# Binder design review: calmodulin-like protein 3

Methionine is the signature residue of this site on rodent calmodulin-like protein 3, lining it with flexible, nonpolar side chains among phenylalanines and glutamates.

Target sequence: MADQLTEEQIAEFKEAFSLFDKDGDGSITTQELGTVMRSLGQNPTEAELQGMVNEIDKDGNGTVDFPEFLTMMSRKMKDTDSEEEIREAFRVFDKDGNGFVSAAELRHVMTKLGEKLSDEEVDEMIQAADTDGDGQVNYEEFVHMLVSK

The starting design is a 92-residue, three-helix minibinder: SYYQVLLSEMSLIAPILFYYRYRLEKAKKGDKEELKKVKKNLKKLRHILYAVFFLFLLDPKKTKEEEEIMEELFNLMNKIIEDKIEEVEENL

In silico complex, binder last:
Amino acid sequence: MADQLTEEQIAEFKEAFSLFDKDGDGSITTQELGTVMRSLGQNPTEAELQGMVNEIDKDGNGTVDFPEFLTMMSRKMKDTDSEEEIREAFRVFDKDGNGFVSAAELRHVMTKLGEKLSDEEVDEMIQAADTDGDGQVNYEEFVHMLVSK
Amino acid sequence: SYYQVLLSEMSLIAPILFYYRYRLEKAKKGDKEELKKVKKNLKKLRHILYAVFFLFLLDPKKTKEEEEIMEELFNLMNKIIEDKIEEVEENL
């Protein structure tokens, strides 16, 4: 149970909801959900999209409204001190088992976020994190530095 | 199931957070406009984290084990982002 959400927290959830609800009518349709899934490189069937909506849509109206989104998200919000579990989390992140993140991967993700990085900015980021000097960043070090501080 | 794809998207947030931490450290020397840009982008990253986790919660084929993993990662990443936003605000 979320004890209480501040107005700012609700506004941040509303901004995230708006990533799906592009026309701003207060509900996410299967079409809007499909658009977001396709931006992630997936091609869901209509049946898959309907199944996703059905996970939350108790009214059976075929859409997700903001109160439903907020309720589902807020139930998952927790304080965490699980720094001791970082190595397990890192193994989940290391999908290919090599433990490194390349400049190309970083540029690709930053482009999805609408951030245009120059080659110099990507190089600076890699150089700041590259303890071995090999042009790649050890993923465990990213996670360790972000969590241990 | 969409678990692997969504996990992959969430996993890329860590290097992006490191990038904004790097920019934050440089901007703390008094560059208020850079601090504002960092804050704006950290909020965007948080919105994307929320969206990715929401998509996962909608996956009817997710397992209980997958849900525990994604929930832990979501809360860890959210905490880091919130701490960095607070740090920006302290330096504004």

All structures and binding effects here are computed, and only experiments could confirm them. Each trial mutates the incumbent, the best binder so far. Mutated residues belong to the binder, and their contact partners to the target.

## 1. E9N and L45F

In helix 1, Glu9 touches target Leu40 and forms a salt bridge with Lys112; in helix 2, Leu45 grazes Leu113. The predicted effect is neutral, so the start remains the incumbent. Asn9 loses the bridge and Phe45 finds no steady partner, suggesting that the original contacts matter little.

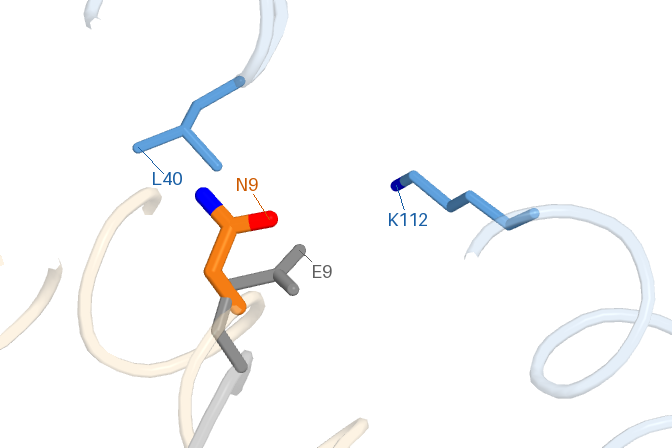
E9N beside target Leu40 and Lys112, with the old side chain gray, the new one orange and target residues blue. These views use one predicted model apiece and draw its polar contacts as dashes; the description keeps to bonds found in a majority of the models.

## 2. S11R

Ser11, in helix 1, rests against target Phe93. Arginine is predicted to boost binding and is carried forward. It keeps that contact, forms a salt bridge with Glu105, and hydrogen-bonds to Tyr139 and the backbones of Asn98 and Phe100. Its length and charge likely recruit partners beyond serine's reach.

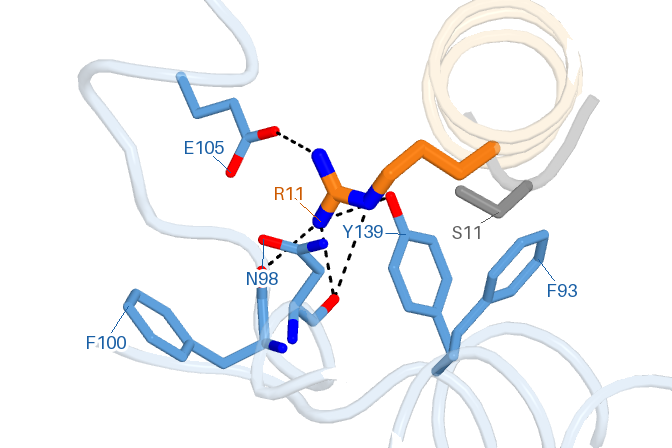
S11R with target Phe93, Asn98, Phe100, Glu105 and Tyr139.

## 3. R11M, K43L and L57E

Arg11 holds that polar network; in helix 2, Lys43 brushes target Glu12 and Leu57 meets Met72 and Lys76. The mutations are predicted to diminish binding and are dropped. Met11 gains nonpolar contacts but loses the Glu105 bridge, a plausible cause. Glu57 pairs with Lys76, although its charge beside Met72 may also carry a cost.

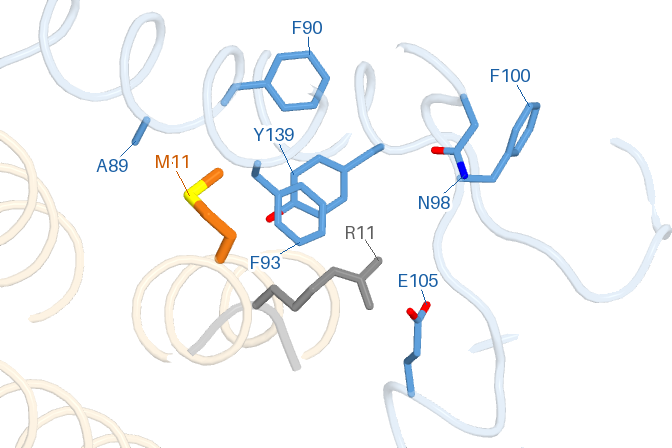
R11M with target Phe90, Phe93, Glu105 and Tyr139.

## 4. R21K, H47V and I69G

Arg21 touches target Leu146, His47 hydrogen-bonds to Glu12, and Ile69, in helix 3, meets Val92. Predicted binding is about unchanged, and the incumbent stays. Lys21 keeps its contact, Val47 trades Glu12 for Leu19, and Gly69 scarcely reaches Val92. The hydrogen bond appears replaceable.

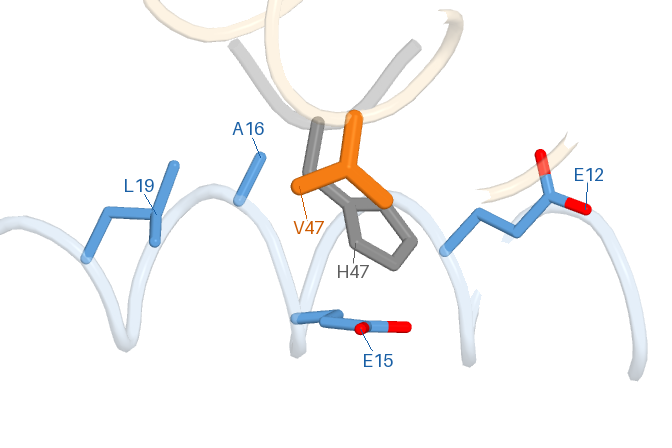
H47V with target Glu12, Glu15, Ala16 and Leu19.

## 5. I48V and E71T

Ile48 skims target Leu19, while Glu71 forms salt bridges with Lys76 and Lys78. The predicted effect is neutral, and neither mutation is kept. Val48 remains peripheral and Thr71 loses both bridges, which may be worth little because water competes for charged groups.

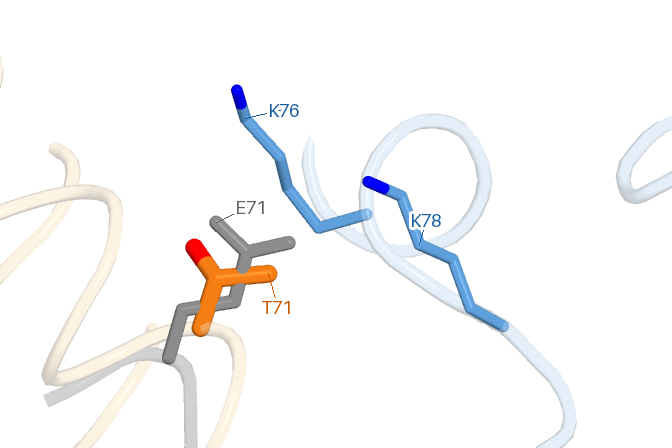
E71T with target Lys76 and Lys78.

## 6. I16V, L55H and L76A

Ile16 contacts target Val109, Met110 and Leu113; Leu55 meets Phe20 and Met37; Leu76 meets Ile86 and Phe90. This set is predicted to diminish binding and is discarded. All three positions retain those partners. Polar His55 may suit its oily surroundings poorly, but its effect is not isolated.

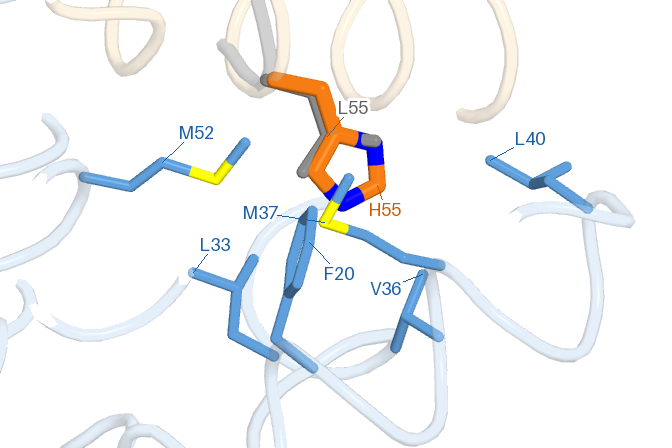
L55H with target Phe20, Val36 and Met37.

## 7. L17P

Leu17, in helix 1, makes only glancing contact with target Leu146. Predicted binding stays level, leaving the incumbent in place. Pro17 has no lasting contact. Proline usually strains a helix, and the contacts do not explain why it is tolerated here.

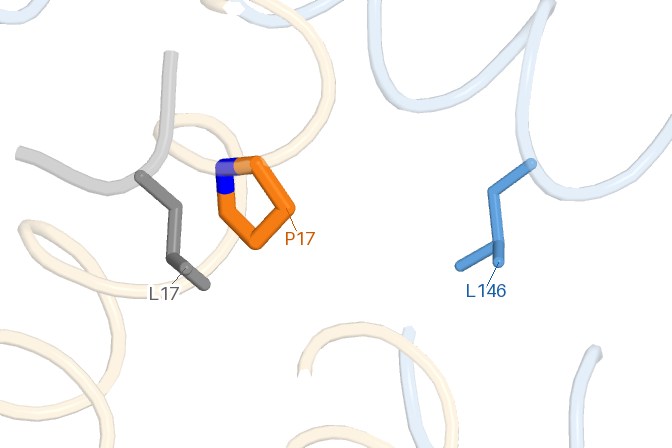
L17P beside target Leu146.

## 8. I48A and K84I

Ile48 and Lys84 lightly touch target Leu19 and Leu146, respectively. The predicted effect is neutral, and the incumbent stands. Ala48 still grazes Leu19, while Ile84 has no stable partner. Both positions seem peripheral in this design.

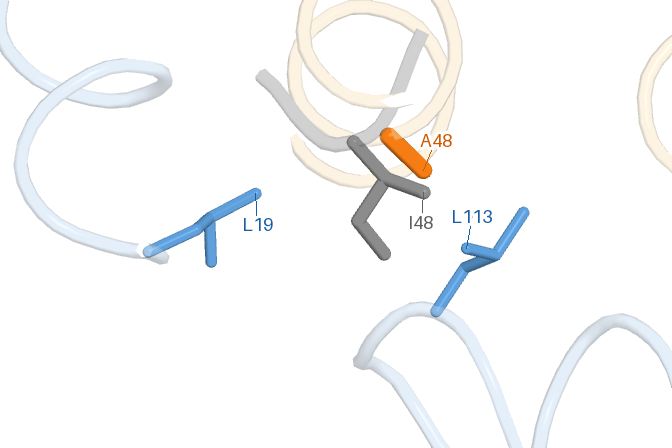
I48A with target Leu19 and Leu113.

## 9. F18A, H47F and F54V

Phe18 sits among target Met125, Phe142 and Met145; His47 bonds to Glu12; Phe54 nestles among Phe20, Phe69, Met72 and Met73. The predicted effect is strongly negative, and the set is dropped. No reliable pose emerges, so the new contacts are unknown. Shrinking two aromatic anchors plausibly leaves their pockets underfilled, though H47F may contribute.

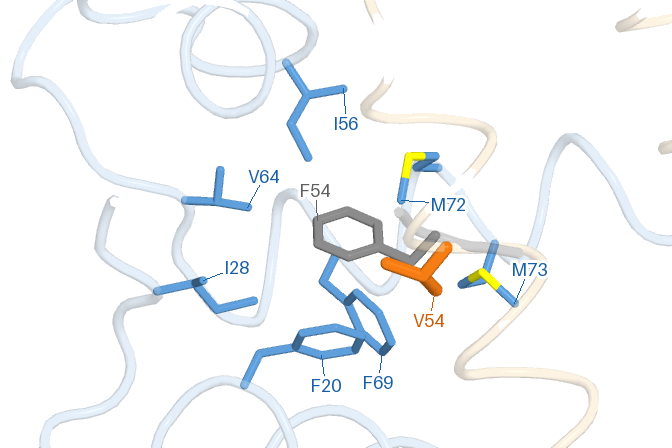
F54V with target Phe20, Phe69, Met72 and Met73.

## 10. Q4F and P15L

In helix 1, Gln4 brushes target Asp96 and Pro15 touches Phe142. The pair is predicted to boost binding, and both join Arg11 in the incumbent. Leu15 reaches Glu105, Leu106 and Val109 as well as Phe142, whereas Phe4 has no steady partner. Fuller packing and leucine's preference for helices are plausible reasons, although neither mutation is tested alone.

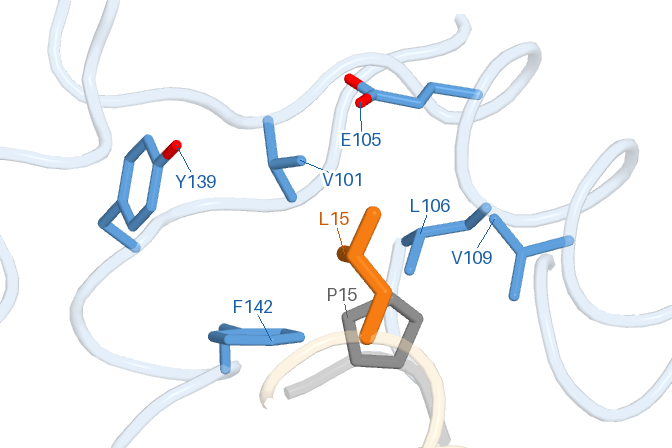
P15L with target Glu105, Leu106, Val109 and Phe142.

## 11. R11G and L15Y

Arg11 engages target Phe93, Glu105 and Tyr139, while Leu15 lies against Leu106, Val109 and Phe142. The predicted effect is negative, so the incumbent holds. Tyr15 makes many contacts, including hydrogen bonds to the backbones of Met125 and Ile126, but Gly11 loses the polar network. That loss, or crowding by tyrosine, may outweigh the gains.

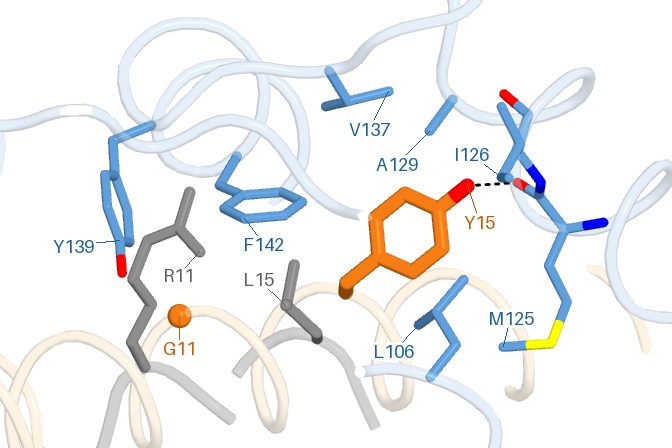
L15Y and R11G with target Met125, Ile126, Tyr139 and Phe142.

## 12. F54N and E72L

Phe54 occupies the target pocket around Phe20 and Met72, and Glu72 touches Ala89. These mutations are predicted to diminish binding sharply and are rejected. The binder cannot be placed with confidence. Small, polar asparagine probably suits the pocket poorly, echoing trial 9, though neither trial isolates position 54.

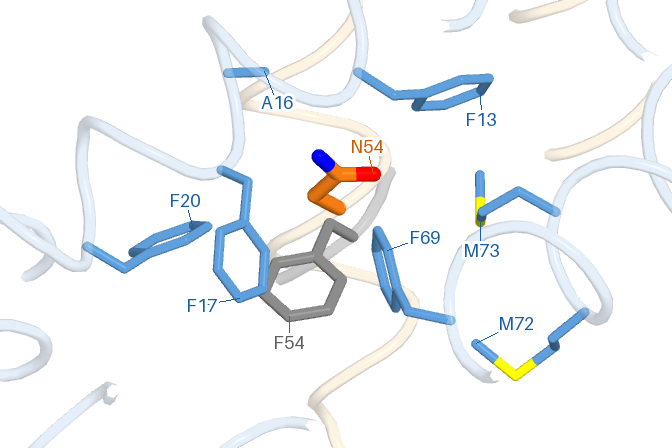
F54N with target Phe20, Phe69, Met72 and Met73.

## 13. K43Y and L73K

Lys43 grazes target Glu12, while Leu73, in helix 3, covers Ala89, Phe90, Val92 and Phe93. The predicted effect is negative, and neither is retained. Tyr43 gains a hydrogen bond to Glu8, but Lys73 keeps only Phe93. A charge on this nonpolar patch is the likelier liability.

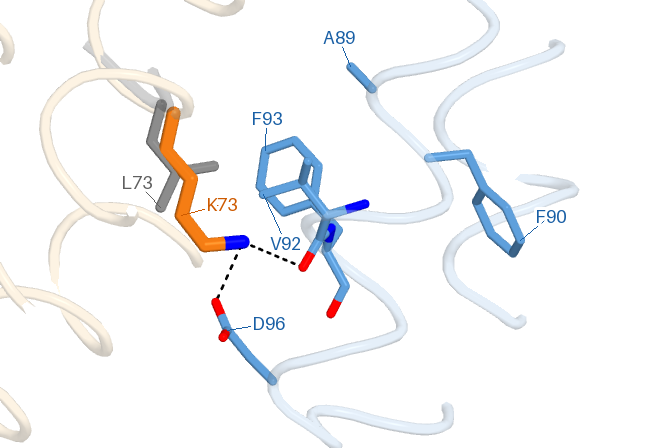
L73K with target Ala89, Phe90, Val92 and Phe93.

## 14. H47K, F53W and M77I

His47 bonds to target Glu12, Phe53 meets Met73 and Lys76, and binder Met77 spans Phe90 and Phe93. The trio is predicted to diminish binding greatly and is set aside. Lys47 loses Glu12, Ile77 loses Phe93, and Trp53 keeps its partners. Since trial 4 tolerates losing the Glu12 bond, disturbed packing from bulkier tryptophan or branched isoleucine may matter more.

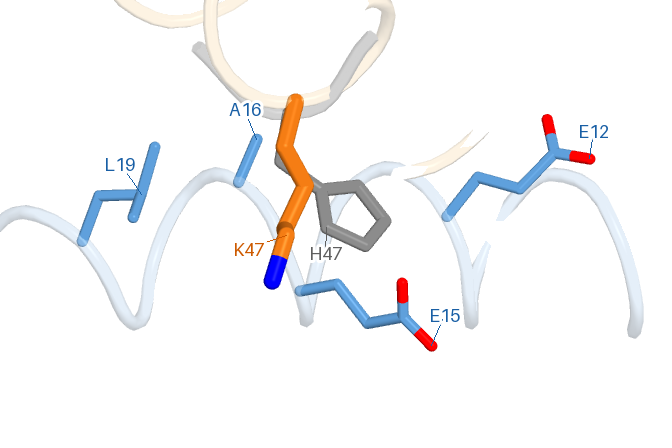
H47K with target Glu12, Glu15, Ala16 and Leu19.

## 15. R11A, L73V and M77L

Binder Arg11, Leu73 and Met77 all touch target Phe93, and Arg11 also pairs with Glu105. The predicted effect is strongly negative, leaving the incumbent unchanged. Ala11 keeps Phe93 but loses the polar bonds, while Val73 and Leu77 shift toward Ile86. The binder seems to settle differently once this cluster is altered.

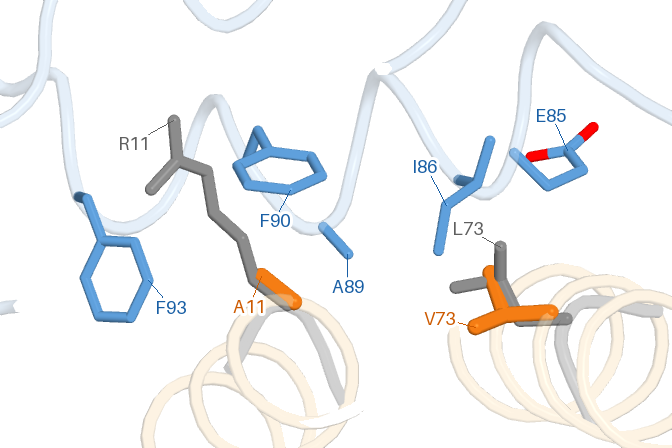
R11A and L73V with target Ile86, Phe90 and Phe93, the old binder overlaid on the new pose.

## 16. L15I, A51I and L76Y

Leu15 contacts target Glu105, Leu106, Val109 and Phe142; Ala51 meets Phe20; Leu76 meets Thr80 and Ile86. The combination is predicted to diminish binding and is dropped. Ile15 loses Leu106 and Phe142, suggesting that shape matters as well as hydrophobicity. Ile51 adds Leu19 and Tyr76 keeps its partners, but their bulk could also contribute.

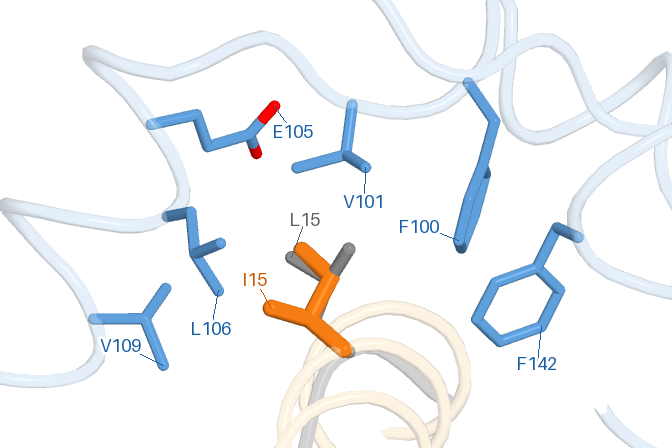
L15I with target Glu105, Leu106, Val109 and Phe142.

## 17. R21A, L76A and I80V

Arg21 hydrogen-bonds to target Met145 and Ser148, Leu76 touches Thr80 and Ile86, and Ile80 meets Leu146 and Val147. The predicted effect is positive, and all three are kept. Ala21 still touches Met145, Ala76 meets Ile86 and Phe90, and Val80 meets Ile86 and Leu146. Smaller side chains may let helix 3 seat better. L76A also appears in the unfavorable trial 6, so the credit belongs to the combination.

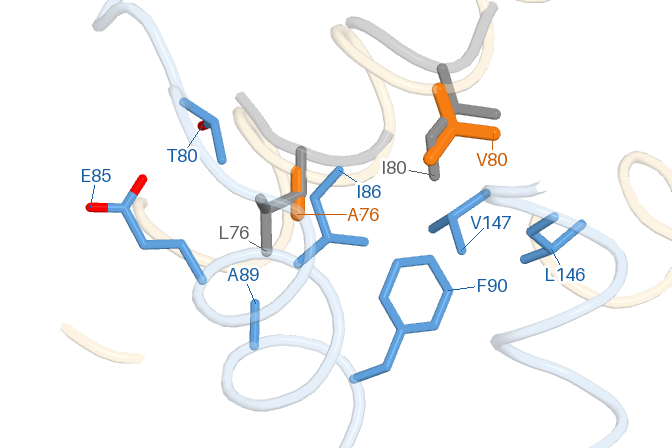
L76A and I80V with target Thr80, Ile86, Phe90 and Leu146.

## The resulting design

The best design comes from trial 17 and carries Q4F, S11R, P15L, R21A, L76A and I80V. Together, these are predicted to boost binding greatly over the start.

Final sequence: SYYFVLLSEMRLIALILFYYAYRLEKAKKGDKEELKKVKKNLKKLRHILYAVFFLFLLDPKKTKEEEEIMEELFNAMNKVIEDKIEEVEENL

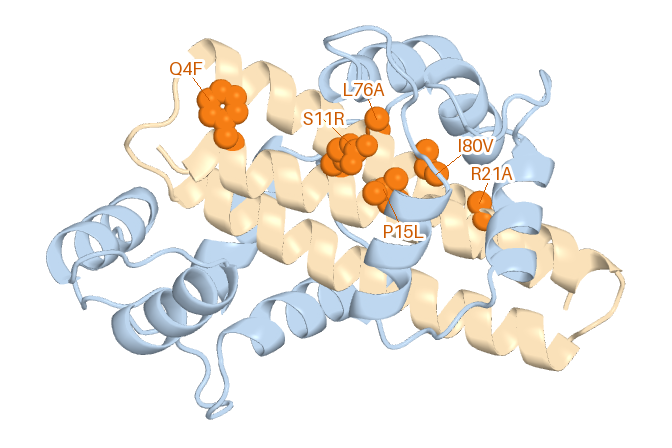
The final complex, with the target pale blue, the binder pale orange and side chains that differ from the start as orange spheres.

## What this target wants

On binder helix 1, the predictions favor arginine at position 11, reaching target Glu105, which is the only gain isolated by a single mutation. They also favor leucine at 15 and, less certainly, phenylalanine at 18. On helix 2, they favor phenylalanine at 54 in the methionine-lined pocket, with a nonpolar neighbor at 55. On helix 3, they favor Leu73 and Met77 against target Phe93 and Phe90, and small residues at 76 and 80 together with alanine at 21.

The predictions argue against shrinking the aromatic anchors, replacing binder Arg11, or placing polar groups on nonpolar patches, although this evidence comes from combined mutations. Position 48 tolerates smaller side chains, and the salt bridges from positions 9 and 71 appear dispensable.